Substitutions in a nanobody directed at an L,D-transpeptidase

The target is an L,D-transpeptidase from Gammaproteobacteria, or possibly one domain of it. Its site consists of strands and adjoining loops that mix aromatic, polar and charged residues.

Target sequence: MKKTLSVLVKMSLFLSASSLAIPLDAAQSKHPKHHKSSVSASIPAEGRKVFIFNPRSLNWSIYGANGKLVRSGKAVGGKGYCPDVKRACRTPVGAYAIYHKEGPHFISSKYPLPRGGASMPWAMFFYKGFAIHGSNEMPGHHASHGCIRVYPNDARWMSGTLPVGTKVVVKSY

Starting nanobody sequence: DVQLQASGGGSVQAGGSLRLSCVASQNIFNFDAMGWYRQVPGSQRERVALIIGDYPYYAGSVEGRFTISRDNAKNSIYLQMNNLKPEDSAVYYCRAYSPRSYWGQGTQVTVSS

Numbering is sequential along each chain and follows no antibody scheme. The target's strands present Y99, H100, F125 and Y127, while its loops contribute E102, F106 to K110, K128 and G129. All structures and outcomes here are computed, and no binding has been measured. Each variant is compared with the reference, the best design so far, which is initially the starting nanobody.

1. If the binder is given D32E/Y57L/P99N, it will likely bind the target far worse. In the reference, D32 in CDR1 rests against target Y99, Y127 and K128 and hydrogen-bonds to the K128 backbone. Y57 in CDR2 lies along target F106, S108 and S109, bonding to the last, while P99 in CDR3 only grazes target Y99. The variant has no reliable pose, so the loss cannot be traced to one substitution.

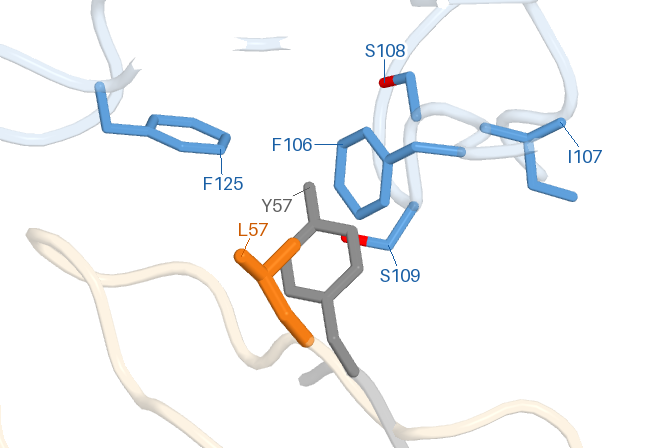
Binder Y57L beside target F106 to S109 and F125, with the old side chain gray, the new one orange and target residues blue. The close-ups each come from a single predicted structure, whose polar contacts are dashed; a bond that most other predictions lack is treated as absent in the text.

2. According to the prediction, the Y55Q/Y57F/Y97N variant binds far worse than the reference. The three binder tyrosines originally meet target K110, the loop around S109, and Y99, respectively. Two rings and the hydroxyl of the third are removed together, and the variant cannot be placed with confidence.

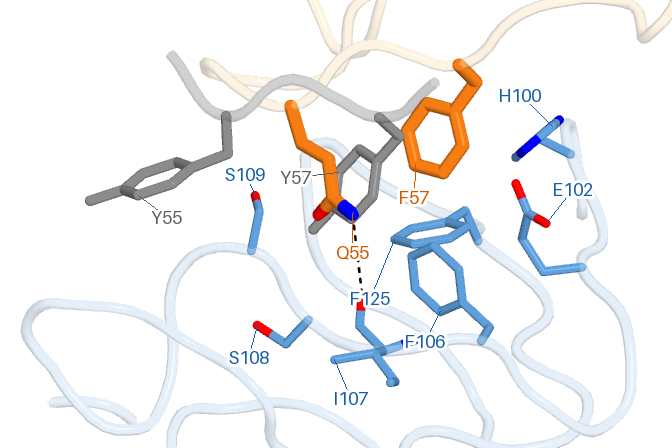
Binder Y57F and Y55Q, with target H100, E102, F106 to S109 and F125.

3. Y57F/P99E: a far worse binder, as predicted. Again no dependable pose emerges. Phenylalanine keeps the ring of binder Y57 but lacks the hydroxyl that bonds to target S109, which suggests that this group matters. The new charge at binder position 99 could also contribute.

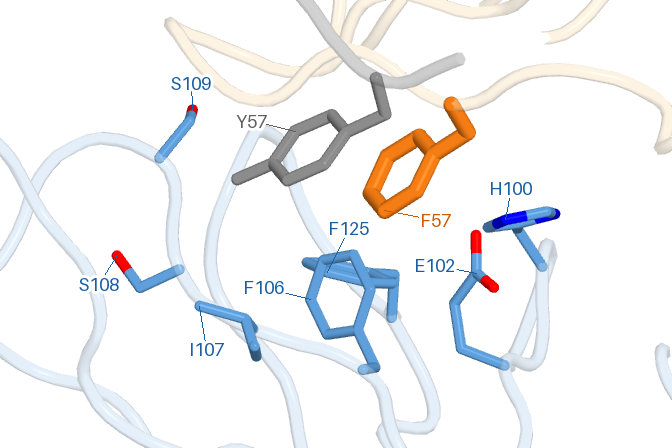
Binder Y57F, with target H100, E102, F106 to S109 and F125.

4. Under D32L/I52F/Y97N, predicted binding is far worse. Leucine cannot make the side-chain hydrogen bond of D32, phenylalanine needs more room than I52 occupies beside target F125 and K128, and asparagine takes a ring away from target Y99. Any of these could be costly, but the pose is too uncertain to distinguish them.

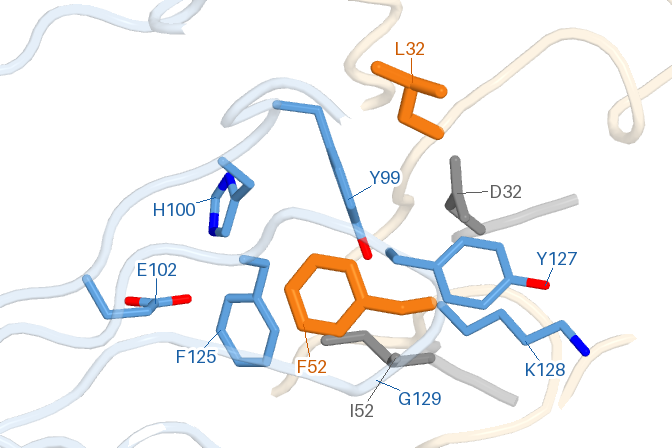
Binder I52F and D32L, with target Y99, H100, F125, Y127 and K128.

5. When Y55M/P99T is introduced into the reference, predicted binding improves. Where Y55 touches target K110, the flexible methionine reaches S109 as well; T99 makes no lasting contact. Elsewhere, binder D54 gains a salt bridge to target K110, R47 bonds to target H100, and the F29 backbone bonds to target K128, although I52 leaves that lysine. A slimmer residue at 55 may let CDR2 settle more closely. Both substitutions are carried forward.

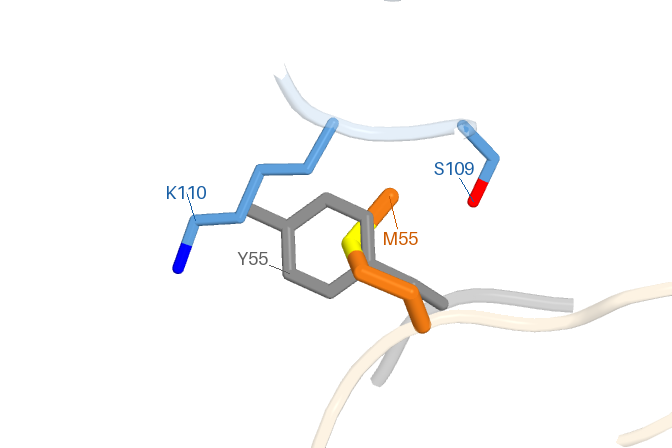
Binder Y55M, with target S109 and K110.

6. Consider D32N/S98T. Relative to the reference, the predicted affinity of this binder is raised. N32 keeps the contacts of aspartate with target Y99, Y127 and K128, and T98, like serine, only brushes target Y99. The contacts therefore do not explain the gain, though a neutral amide may be easier than a carboxylate to bury beside aromatic rings. This variant becomes the reference.

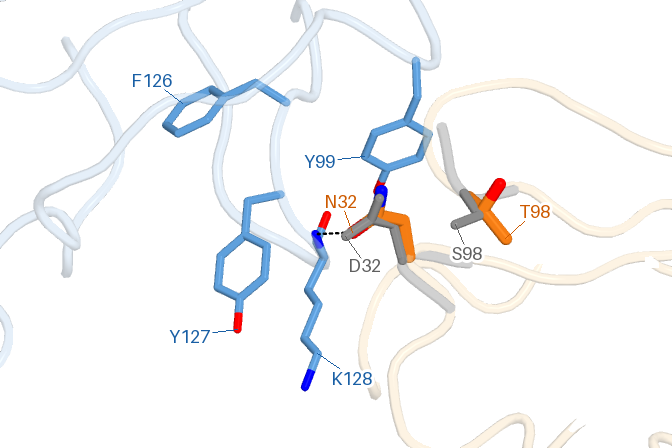
Binder D32N and S98T, with target Y99 and F126 to K128.

7. Given N32D/G53R/D54E, the binder will likely bind far worse. G53 scarcely touches target K128 and G129, whereas arginine presses its positive charge close to that lysine. E54 loses the salt bridge to target K110 despite keeping its charge, and R47 loses its bond to target H100. D32 retains the contacts of asparagine. Repulsion and the missing ion pair are plausible causes.

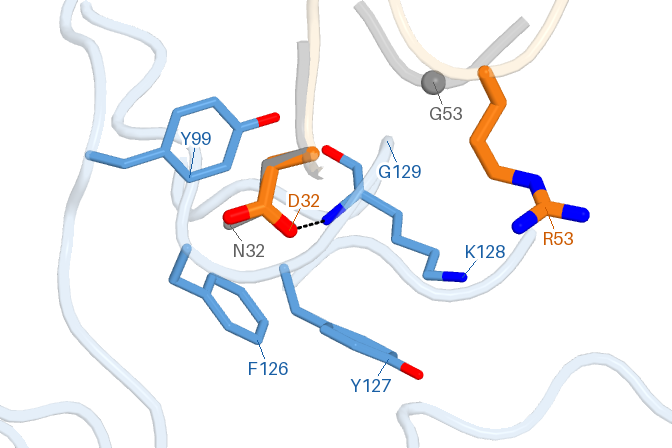
Binder N32D and G53R, with target Y99 and F126 to G129.

8. The prediction has the N30S/N32R/A33I variant binding worse than the reference. S30 loses a marginal contact with target K128, R32 keeps only target Y99, and I33 meets target H100 instead of Y99. The pose shifts, perhaps to accommodate the larger side chains. Binder I52 and D54 find new contacts, but R47 and L50 release target H100, and P56 loses its backbone bond to target S109.

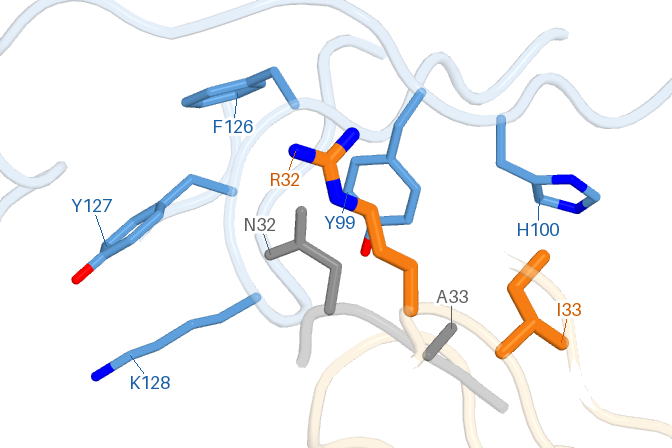
Binder N32R and A33I, with target Y99, H100, Y127 and K128.

9. I28L/F29D/P56I: a better binder, by prediction. Position 28 remains without steady contact. F29 only skims target K128 in the current reference, whereas D29 bonds to it through its own backbone, and I56 preserves the backbone bond to target S109. Binder D54 now also packs against target K110, and M55 against target S108 and F125. Removing proline may relax CDR2, and an acid may suit the nearby lysine, but neither effect is isolated. All three substitutions are retained.

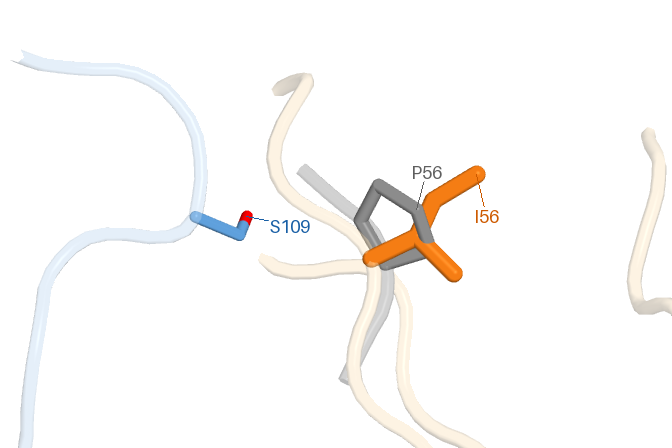
Binder P56I, with target S109.

10. Under M55Q/Y57N/T99S, modelled binding is worse. Q55 still meets target K110 but trades packing on S108 and F125 for hydrogen bonds to S108 and S109. N57 keeps target F106 and a bond to the I107 backbone, yet loses the tyrosine's hold on S109. S99 barely reaches target A97, against which T99 now rests in the reference. The new polar contacts apparently do not repay these losses.

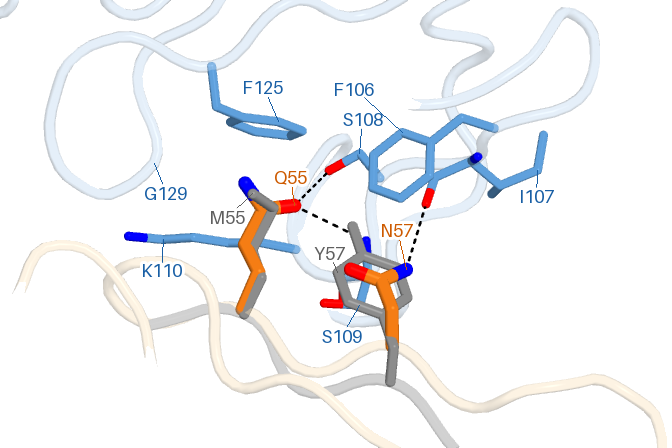
Binder M55Q and Y57N, with target F106 to K110 and F125.

11. When N32W/T98M is introduced, computed binding declines sharply. Tryptophan still lies against target Y99, Y127 and K128 but lacks the bond to the K128 backbone, while M98 stays peripheral. Binder D29 and Y57 lose bonds to target K128 and I107, respectively, and M55 leaves target S108. Bulk at position 32 may thus disturb both CDR1 and CDR2.

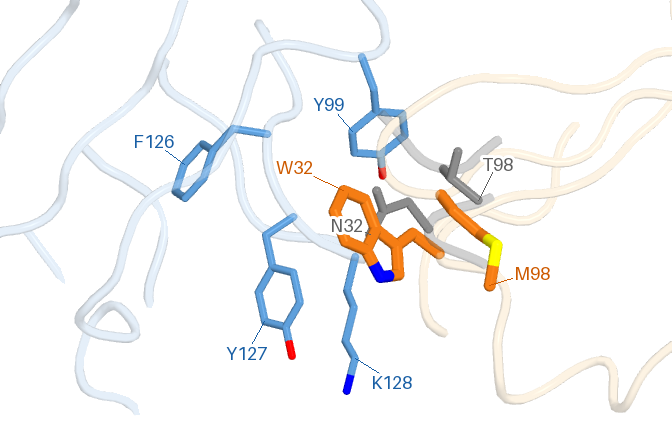
Binder N32W and T98M, with target Y99 and F126 to K128.

12. Consider D29L/L50H/I52V. Relative to the reference, expected affinity is greatly lowered. L29 keeps the backbone bond to target K128, and V52 still meets target F125. H50, however, gives up the packing of leucine on target H100 and hardly reaches E102, while binder T99 leaves target A97. The change at 50 is an evident candidate, though lost charge at 29 or lost volume at 52 may also count.

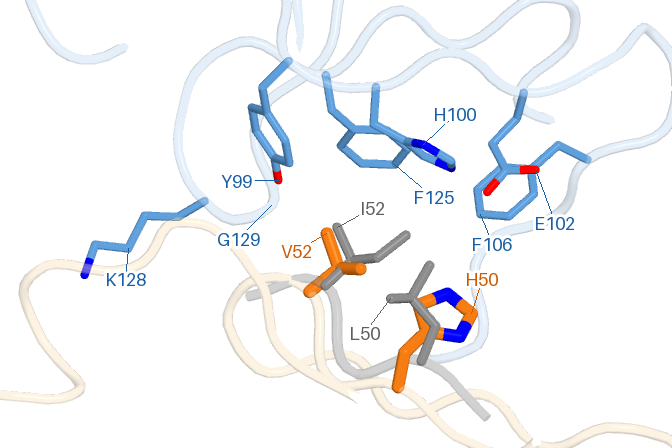
Binder I52V and L50H, with target H100, E102, F106, F125 and K128.

13. If the binder receives N32D/M55Y, it will likely bind far worse. Both positions revert to their starting residues. D32 makes the same contacts as asparagine, but Y55 lies against target K110, Y111 and G129, abandoning S108 and F125. Binder Y57 loses its bonds to the target backbone at I107 and S109, and T99 parts from target A97. This fits the idea that methionine seats CDR2 better, although the restored charge at 32 may share responsibility.

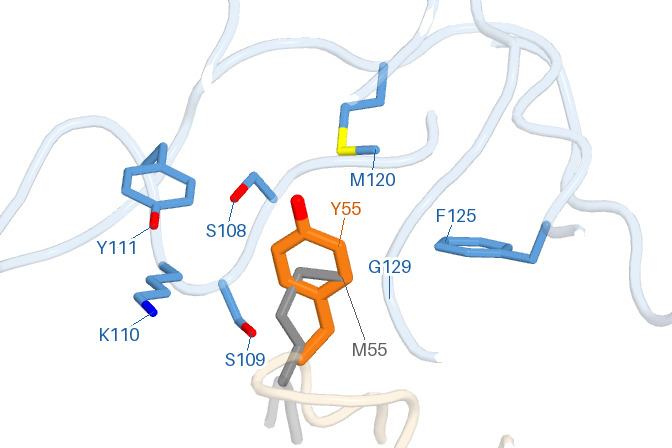
Binder M55Y, with target S108 to Y111, F125 and G129.

14. According to the prediction, the G53L/Y97L variant binds worse than the reference. L53 packs against target K128, which glycine only grazes, and binder I52 joins it there, while M55 withdraws from target S108 and F125. L97 still touches target Y99 but offers no aromatic ring. Either a displaced CDR2 or poorer packing in CDR3 could account for the decline.

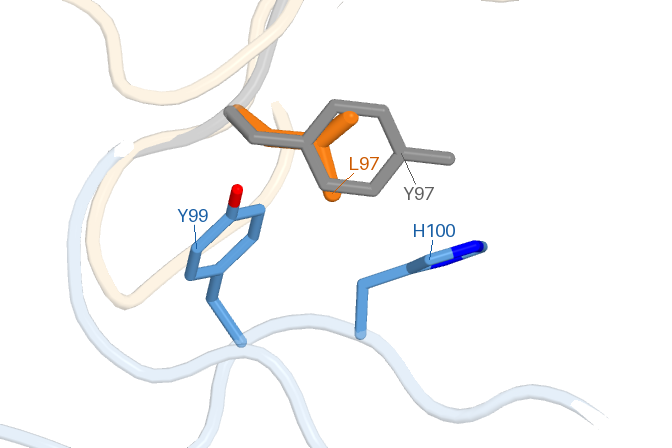
Binder Y97L, with target Y99 and H100.

15. L50R/G53R: a far worse binder in the prediction. No trustworthy pose is obtained. Judging from the reference, R50 replaces a hydrophobic contact on target H100 with a long, charged side chain, and R53 would again bring positive charge near target K128.

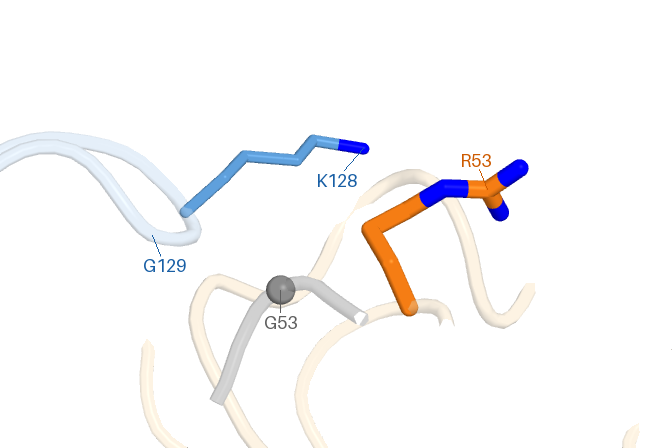
Binder G53R, with the variant laid onto the reference pose beside target K128 and G129.

16. Under N32W/I52Y, binding is expected to be far worse. W32 leaves target K128 and spreads over Y96, A97, Y99 and Y127. Y52 keeps target F125 and adds packing on H100 and a hydrogen bond to E102. Meanwhile, binder Y57 loses target F106 and its bonds to the I107 and S109 backbone. The larger rings seem to gain their contacts at the expense of this anchor.

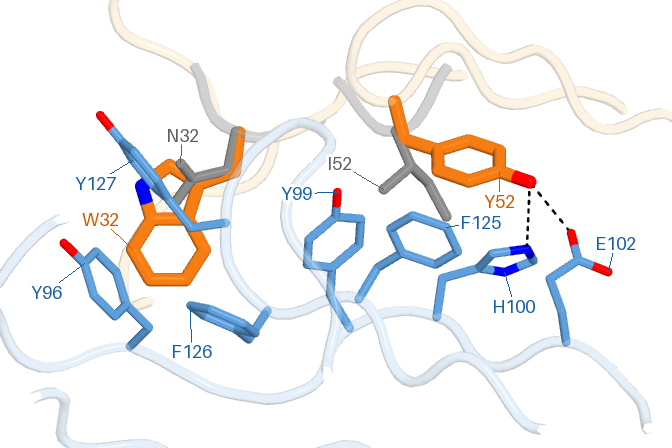
Binder N32W and I52Y, with the reference laid onto the new pose beside target Y96, Y99, H100, E102, F125 and Y127.

The best design is variant 9, which carries I28L/F29D/D32N/Y55M/P56I/S98T/P99T relative to the start. It is predicted to bind far better than the starting nanobody, and its interface is modelled with confidence.

Final sequence: DVQLQASGGGSVQAGGSLRLSCVASQNLDNFNAMGWYRQVPGSQRERVALIIGDMIYYAGSVEGRFTISRDNAKNSIYLQMNNLKPEDSAVYYCRAYTTRSYWGQGTQVTVSS

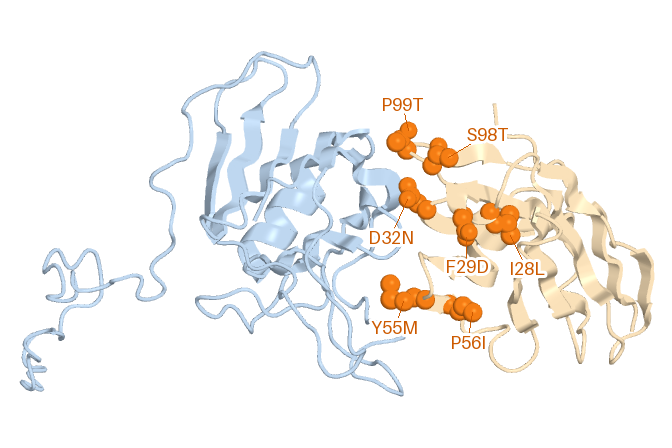
The final complex, with the target pale blue, the binder pale orange and side chains that differ from the start as orange spheres.

Because every variant combines substitutions, preferences at single positions remain inferences. The predictions favor a CDR2 fitted closely to the target loop from F106 to K110: tyrosine at binder position 57 to bond with the target backbone, flexible methionine at 55 to reach target F125, and aspartate at 54 to pair with target K110. Binder positions 29 and 56 bond through their backbones, with aspartate and isoleucine in the best design.

Against the target's strands, the predictions favor a small neutral amide at binder position 32, alanine at 33, aliphatic L50 and I52, and aromatic Y97, with framework R47 paired to target E102. They disfavor bulky residues at 32, aromatic rings at 52, replacement of Y57, and large side chains at 53, particularly a positive one beside target K128.